A histidine set among hydrophobic and charged side chains on a β-sheet marks this binding site on a glyoxalase from Hyphomicrobiales. The binder is a three-helix miniprotein of 80 residues. All structures and effects on binding described here are computed predictions, not laboratory measurements.

The target sequence, possibly one domain of the protein: MSKLRHVALIVSDPEASAAFYEKAFGMTRCGTARRGIYMTDGMMNLALLKKEGEKERLGVFHFGMWVEDLDKAEKAIQGAGGSYLTGRPTSPNSFYEAKYRDPDGIVFDVTHTGWAGAKQ

The starting binder: SNMTEAELYYVVLSGMDQLADQKQAIEANPNASQKEKEIAAAIEALLAEDDKLFEEYKKTGDVAILEKQLAMIQELRRQQ

Folding the sequences together gives this model.
């Protein structure tokens, strides 16, 4: 089983963005990121990450899939024309996000543990 | 590695973000094992070194710095 559960945005001011999503959609804070704020609507994690450096652009940074089984998901990704980048966990309790690209080069995360505030 | 600079940037920055989340979760857990505490300390040291490297990357644009940052993430994961 697989579910879309995470979207990361690069924003100029995470506090201002959080206030916007709170006011517009009733989203709530559900955690702190290294460079921003995690928001939730009860289903999804929306990461609001502060832009770092000139090469990073405001916009959608990546998305993340929750999967029941990492090995099955990796086989399915690779069989559909995606490729592995890095980050497969080394143990069942690892907190890592595996990272892949789709056939167009769109990058995404895969985890079996989920994200803050997201429904599993 | 066959990653473009954009892909390296993605995996490095998102990797550092995820490691910081891992450290925070360990620190918030009163029942964290000694191994988990050692992992959190290793992440803290890695993030401190990464801050210096990323400042240099921002100044120079040298992709070799991103490759070094990725190697640091991979080595820390291998040790866990």
């Amino acid at each position: 089983m697989s579910k879309l559960r995470h979207v990361a945005l690069i924003v100029s001011d995470p506090e201002a963005s959080a206030a916007f999503y709170e006011k517009a959609f009733g989203m709530t804070r559900c955690g702190t990121a290294r460079r921003g704020i995690y928001m939730t609507d009860g289903m999804m994690n929306l990461a609001l990450l502060k832009k770092e450096g000139e090469k990073e652009r405001l916009g959608v940074f990546h998305f993340g899939m929750w999967v029941e089984d990492l090995d099955k998901a990796e086989k399915a990704i690779q069989g559909a024309g995606g490729s592995y980048l890095t980050g497969r966990p080394t143990s069942p309790n690892s907190f890592y996000e595996a990272k892949y690209r789709d056939p167009d080069g769109i990058v995404f995360d895969v985890t079996h543990t989920g994200w803050a505030g997201a429904k599993q | 590695s066959n990653m473009t600079e954009a892909e390296l940037y993605y995996v490095v920055l998102s990797g550092m973000d995820q490691l910081a989340d891992q450290k925070q979760a360990i620190e918030a857990n009163p029942n964290a094992s000694q191994k988990e505490k050692e992992i959190a300390a290793a992440i803290e040291a890695l993030l401190a070194e990464d801050d210096k490297l990323f400042e240099e990357y921002k100044k120079t644009g040298d992709v070799a710095i991103l490759e070094k940052q990725l190697a640091m993430i991979q080595e820390l994961r291998r040790q866990q």

Helix 1 of the binder makes most of the contacts. Its Y10 lies against that histidine, the target's H62, while its E7 pairs with target R101 and its D17 with target R34 and R35. Each trial mutates the current lead, initially the starting binder, and is compared with it. Mutations carry forward only when the prediction improves.

What does A20R do in helix 1? It is predicted to be deleterious. The alanine rests against target R34, whereas the arginine lies against A33. Binder Y10 also loses its contact with target L85 and its hydrogen bond to the F108 backbone. A long, positive side chain may fit poorly beside the target's own arginine.

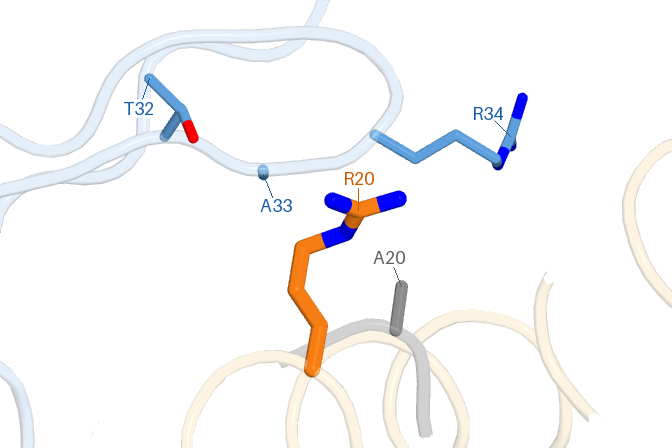
A20R beside target T32, A33 and R34, with the old side chain gray, the new one orange and target residues blue. Throughout, dashed lines are the polar contacts of just the one model drawn; the text counts only contacts that most of the models share.

What if Y10M accompanies A20R? The pair is predicted to bind more weakly. Methionine still touches target F61, H62 and V107, but gives up L85, K99 and the tyrosine's hydrogen bonds to D109 and the F108 backbone. Binder R20 now contacts target R34 and hydrogen-bonds to the A33 backbone. Since A20R is unfavorable alone, the methionine's share is unclear.

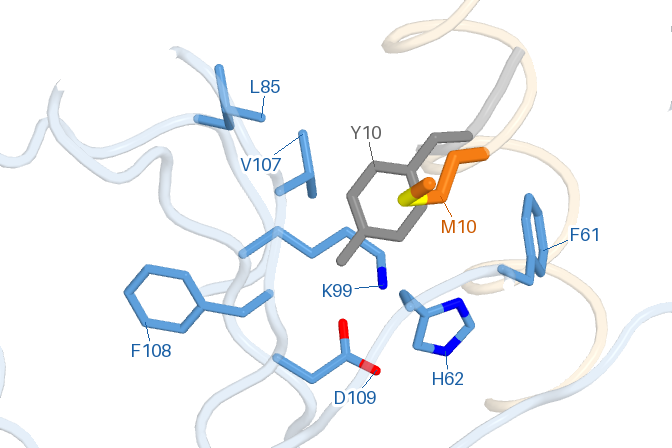
Y10M among target F61, H62, K99, V107 and D109.

How does S14W, one helical turn from binder Y10, fare? Predicted affinity decreases sharply. Serine hydrogen-bonds to target K99; tryptophan spreads across F61, H62, K99 and V107 and hydrogen-bonds to H62. Meanwhile binder Y10 loses contact with target H62, L85 and K99, which suggests that the two rings compete for one surface.

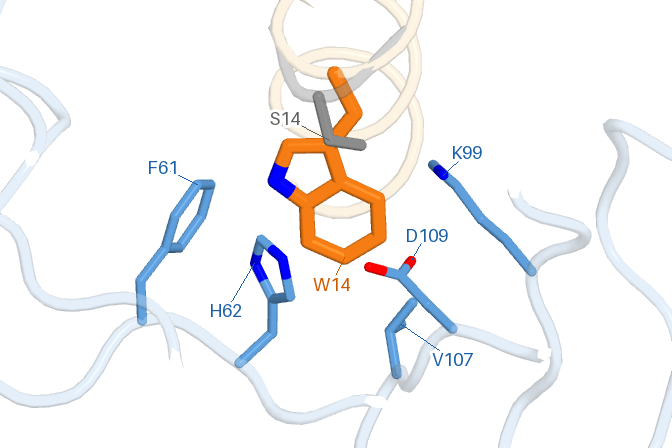
S14W with target F61, H62, K99 and V107.

What comes of L13A and D21H in helix 1, with F54W in helix 2? The predicted effect is negative. Alanine scarcely reaches target R35, which the leucine contacts. Histidine lacks the aspartate's hydrogen bond to target Y38, and tryptophan loses the phenylalanine's contact with target E52. All three positions give something up, so none can be singled out.

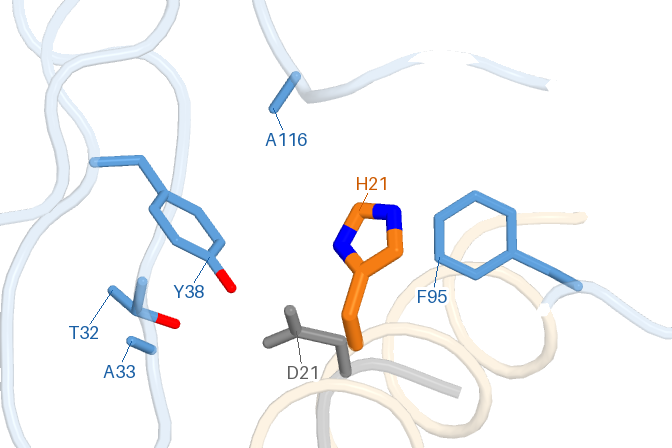
D21H near target T32, A33, Y38 and F95.

How does the binder respond to D21S with L76T and R77L in helix 3? The combination is predicted to be neutral. Serine only grazes target Y38, position 76 makes no lasting target contact either way, and leucine leans on target Y96 as the arginine does. The hydrogen bond to Y38 thus seems dispensable, unless the other mutations offset its loss.

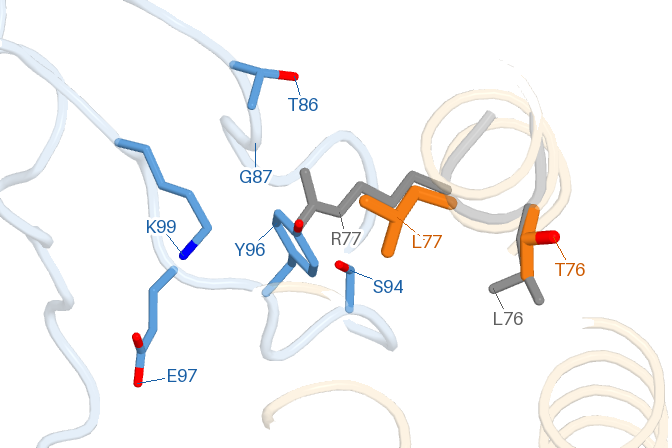
R77L and L76T with target G87, Y96 and K99.

What happens with E7A in helix 1 and L76I in helix 3? They are computed to be strongly unfavorable. The variant cannot be placed reliably on the target, so its contacts are unknown. Alanine cannot keep the glutamate's salt bridge to target R101, a likelier cause than the change at binder L76, which has no stable target contact. Neither mutation is tested alone.

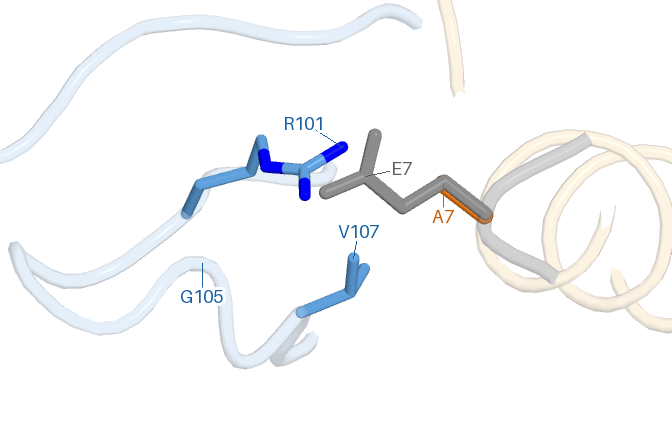
E7A beside target R101, G105 and V107.

What is the effect of M16K in helix 1? Predicted affinity increases, and this variant becomes the current lead. Lysine lies along target R34 as methionine does, and binder Y9 gains a contact with target K55. The mutation brings two positive charges close together, so the contacts do not readily explain the gain.

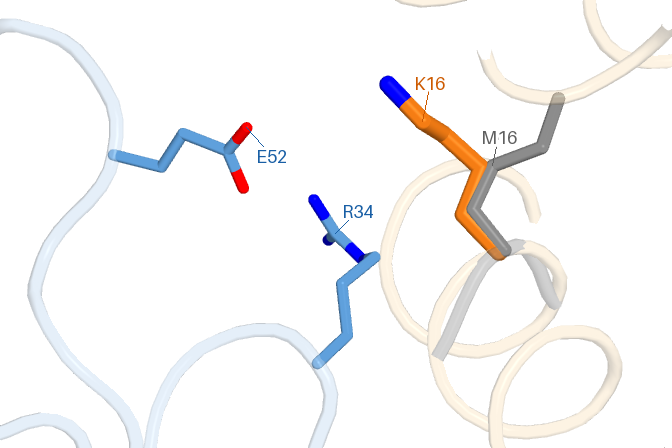
M16K with target R34 and E52.

How do E5L, S14D and R77V act together? They are predicted to be beneficial, and all three join the current lead. Leucine gives up the glutamate's salt bridge to target K55. Aspartate, where serine makes only glancing contact, touches target F61 and forms a salt bridge with K99, despite the nearby acids E97 and D109. Valine rests on target Y96, replacing an arginine that contacts G87 and T90 and sits close to K99. A better charge balance around that lysine may contribute, though no mutation is isolated.

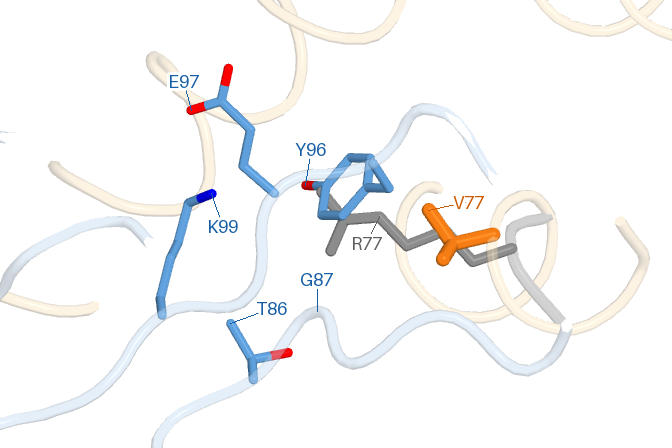
R77V near target G87, Y96, E97 and K99.

What follows from Y10T with V77F? This variant is predicted to bind more weakly. Threonine keeps only target F61, losing H62, K99, V107 and the hydrogen bond to D109. Phenylalanine contacts target Y96 just as valine does. The lost coverage of the sheet is the more plausible cause, since a short, branched side chain cannot span what a ring does.

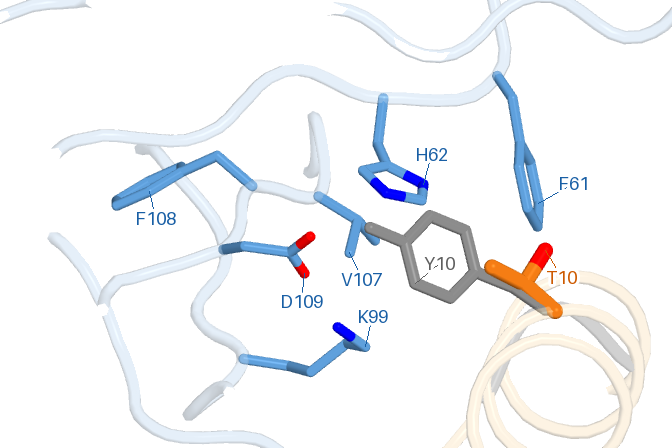
Y10T among target F61, H62, K99, V107 and D109.

What do D17N in helix 1 and K58L in helix 2 bring? The predicted effect is strongly negative, and no dependable bound arrangement emerges. In the current lead, binder D17 forms salt bridges with target R34 and R35, while binder K58 merely brushes target G53. Asparagine has nearly the shape of aspartate without its charge, so lost charge pairing is the likely explanation, although K58L may contribute.

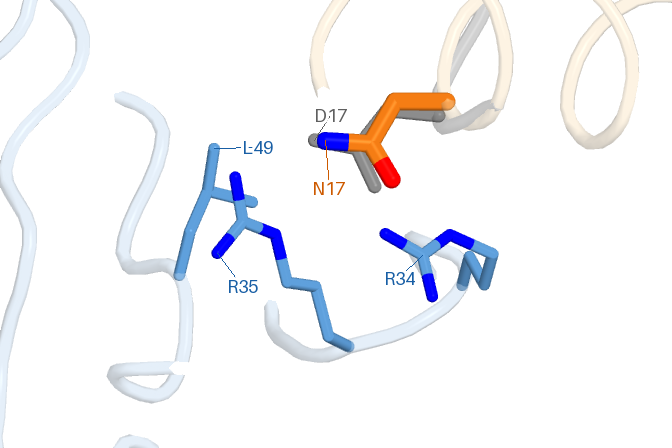
D17N, overlaid on the earlier design's pose, with target R34, R35 and L49.

How does N2D, in the binder's opening loop, fare with D21Y and F54Y? The set is computed to be unfavorable. Position 2 loses its backbone hydrogen bond to target R101. Tyrosine at 21 touches target Y38 and A116 but lacks the aspartate's hydrogen bond, while position 54 stays against target E52. Either lost bond, or the added bulk at 21, could be responsible.

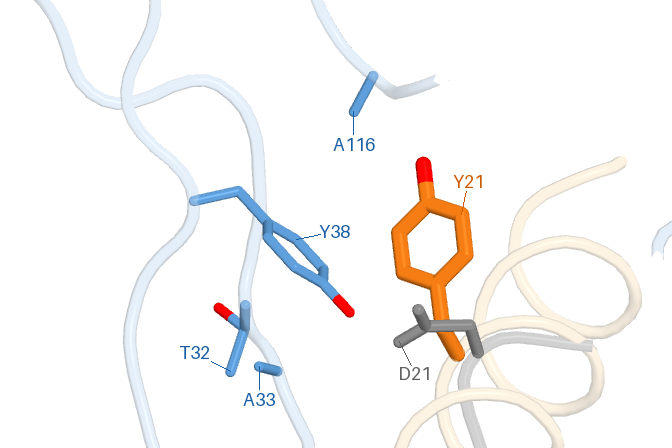
D21Y beside target T32, A33, Y38 and A116.

What about Y9E in helix 1 with V77R, which restores the original arginine? The variant is predicted to bind more tightly and becomes the current lead. Tyrosine hydrogen-bonds to the backbone of target E52 and touches K55 and E56. Glutamate instead nestles against G53, E54 and K55, hydrogen-bonding to the backbone of the latter two. Carboxylates are good partners for a loop's exposed amide groups, which may help here. Binder R77 keeps the contact with target Y96 and bonds to T90 through its own backbone, so the credit cannot be divided.

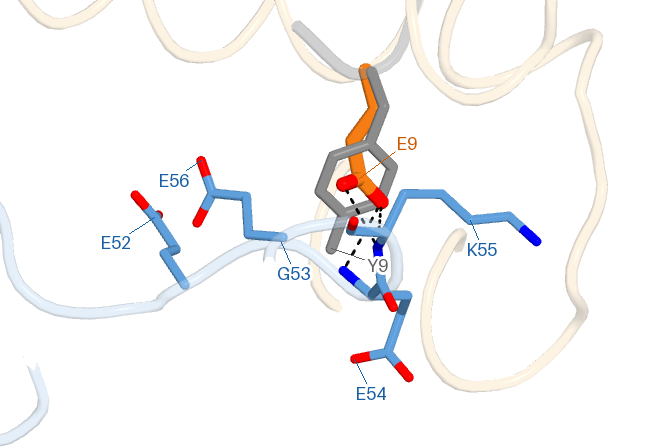
Y9E along the target loop from E52 to E56.

What does L13F change in the middle of helix 1? It is predicted to be strongly deleterious. Phenylalanine keeps the leucine's contact with target E52, adds G53, and hydrogen-bonds through its backbone to R34. However, binder F54 loses target G53, and binder E7 loses target V107. The ring may crowd its neighbors, though these shifts hardly explain so large a drop.

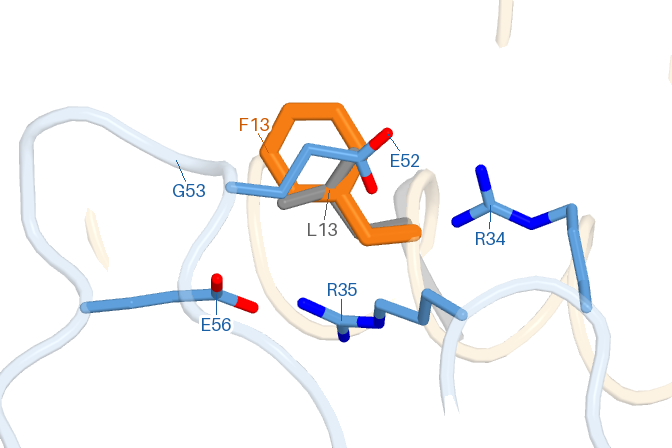
L13F with target R34, R35, E52 and G53.

Where do L5E and K16Q take the design? Predicted affinity is essentially unchanged, so the current lead stays. Glutamate touches target K55 as leucine does. Glutamine remains against target R34 and replaces the like-charge pairing with a hydrogen bond, while binder Q80 loses its bond to target Y96. Unless the mutations offset each other, position 16 does not need a positive charge.

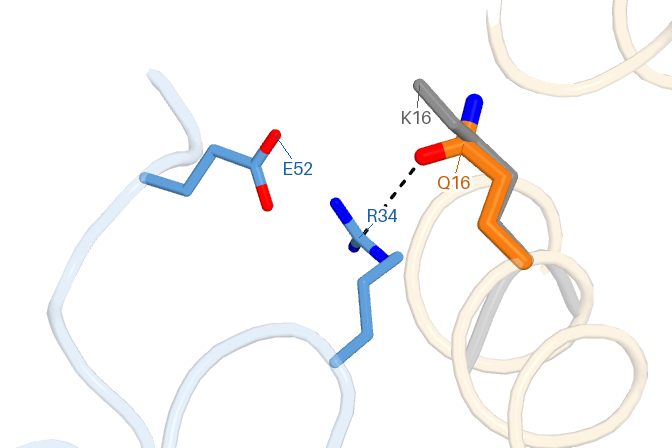
K16Q beside target R34 and E52.

How does D21R behave on its own? Predicted affinity decreases. Arginine preserves the contact and hydrogen bond with target Y38 and even adds a salt bridge to E97. Yet binder Q18 loses its hydrogen bond to target E97, and binder Q24 its bond to the backbone of target T32. Every variant with a larger residue at 21 fares worse, suggesting that room there is limited.

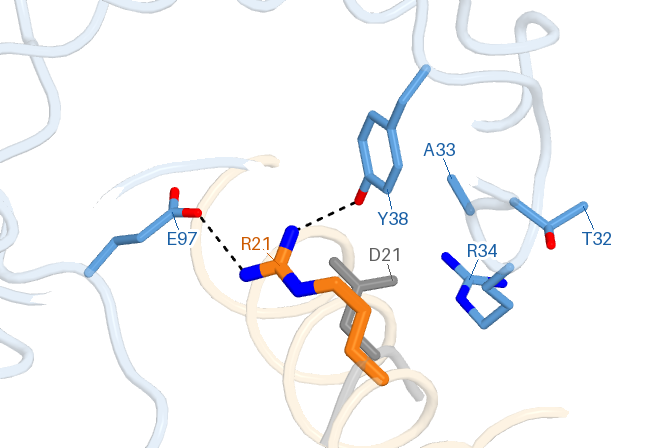
D21R with target T32, Y38 and E97.

What results from Q24F, toward the end of helix 1? The mutation is predicted to be neutral and is not kept. Glutamine's hydrogen bond to the backbone of target T32 gives way to a ring lying against T32 and A33. The two kinds of contact appear roughly interchangeable here.

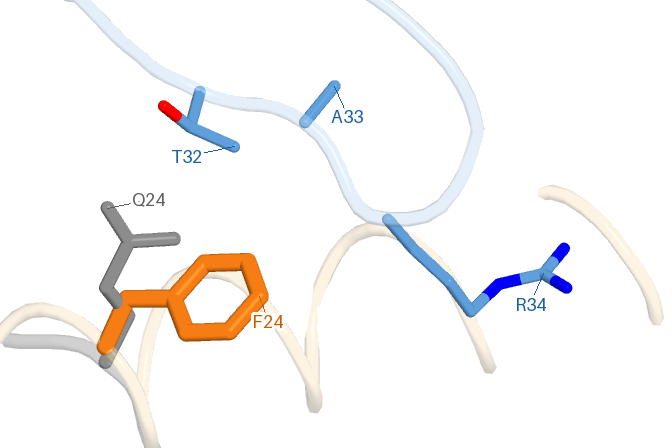
Q24F near target T32, A33 and R34.

What does Y10R do against the sheet? The predicted effect is negligible, and the current lead keeps its tyrosine. Arginine still covers target F61, H62 and V107. It trades the hydrogen bond to H62 for one to the V107 backbone and a salt bridge with D109, while approaching the positive K99. Binder Q18 also shifts its hydrogen bonding from target E97 to the F95 backbone. Arginine's long chain and flat, polar tip can apparently stand in for the ring.

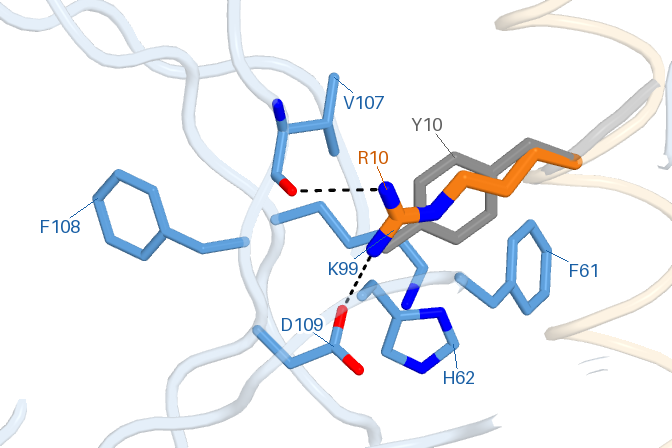
Y10R among target F61, H62, K99, V107 and D109.

How does A25N in helix 1 affect the design? It is predicted to be neutral and is not carried forward. Neither alanine nor asparagine makes a lasting contact with the target, which fits the lack of change.

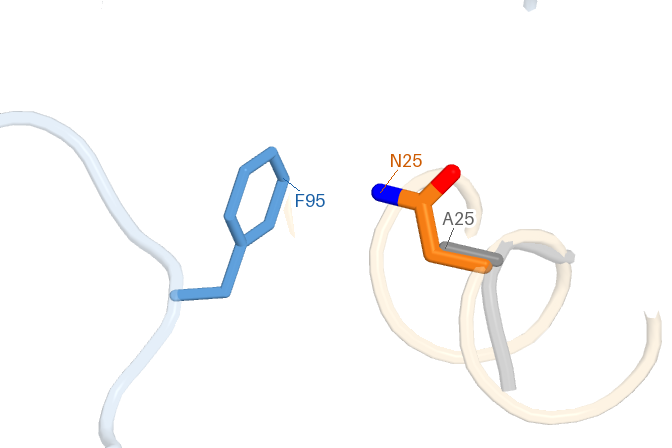
A25N with target F95.

The best design overall is the one produced by Y9E with V77R. It differs from the start by E5L, Y9E, S14D and M16K, and is predicted to bind much more tightly.

Its sequence: SNMTLAELEYVVLDGKDQLADQKQAIEANPNASQKEKEIAAAIEALLAEDDKLFEEYKKTGDVAILEKQLAMIQELRRQQ

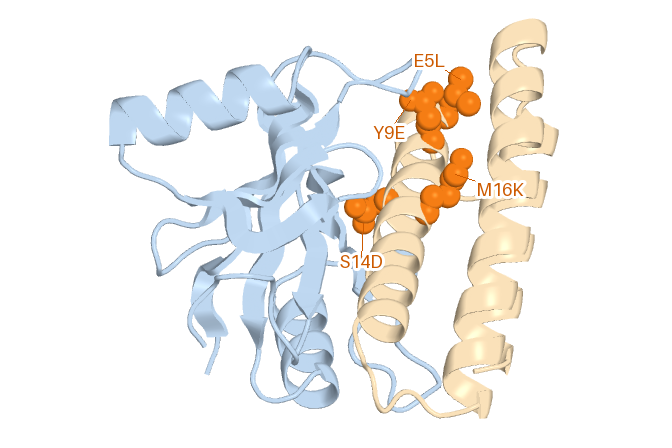
The final complex, with the target pale blue, the binder pale orange and side chains that differ from the start as orange spheres.

Against this target, the predictions favor a helix that presents acids to the target's basic residues: binder E7 to R101, D14 to K99, and D17 to R34 and R35. They also favor glutamate at binder position 9, bonded to the backbone of target E54 and K55. Each of these preferences is inferred from combined mutations. At binder position 10, they favor a large side chain with a polar tip, tyrosine or arginine, that covers target F61, H62 and V107. Beside target R34, lysine at position 16 is preferred to methionine, and glutamine appears acceptable. Binder positions 24 and 25 tolerate the substitutions tried, and 5 and 77 also seem permissive.

The predictions argue against removing the charge at binder position 7 or 17, or shortening the side chain at 10. They also favor keeping leucine at 13 and small residues at 14, 20 and 21, where bulkier replacements can make new contacts yet cost neighboring residues theirs.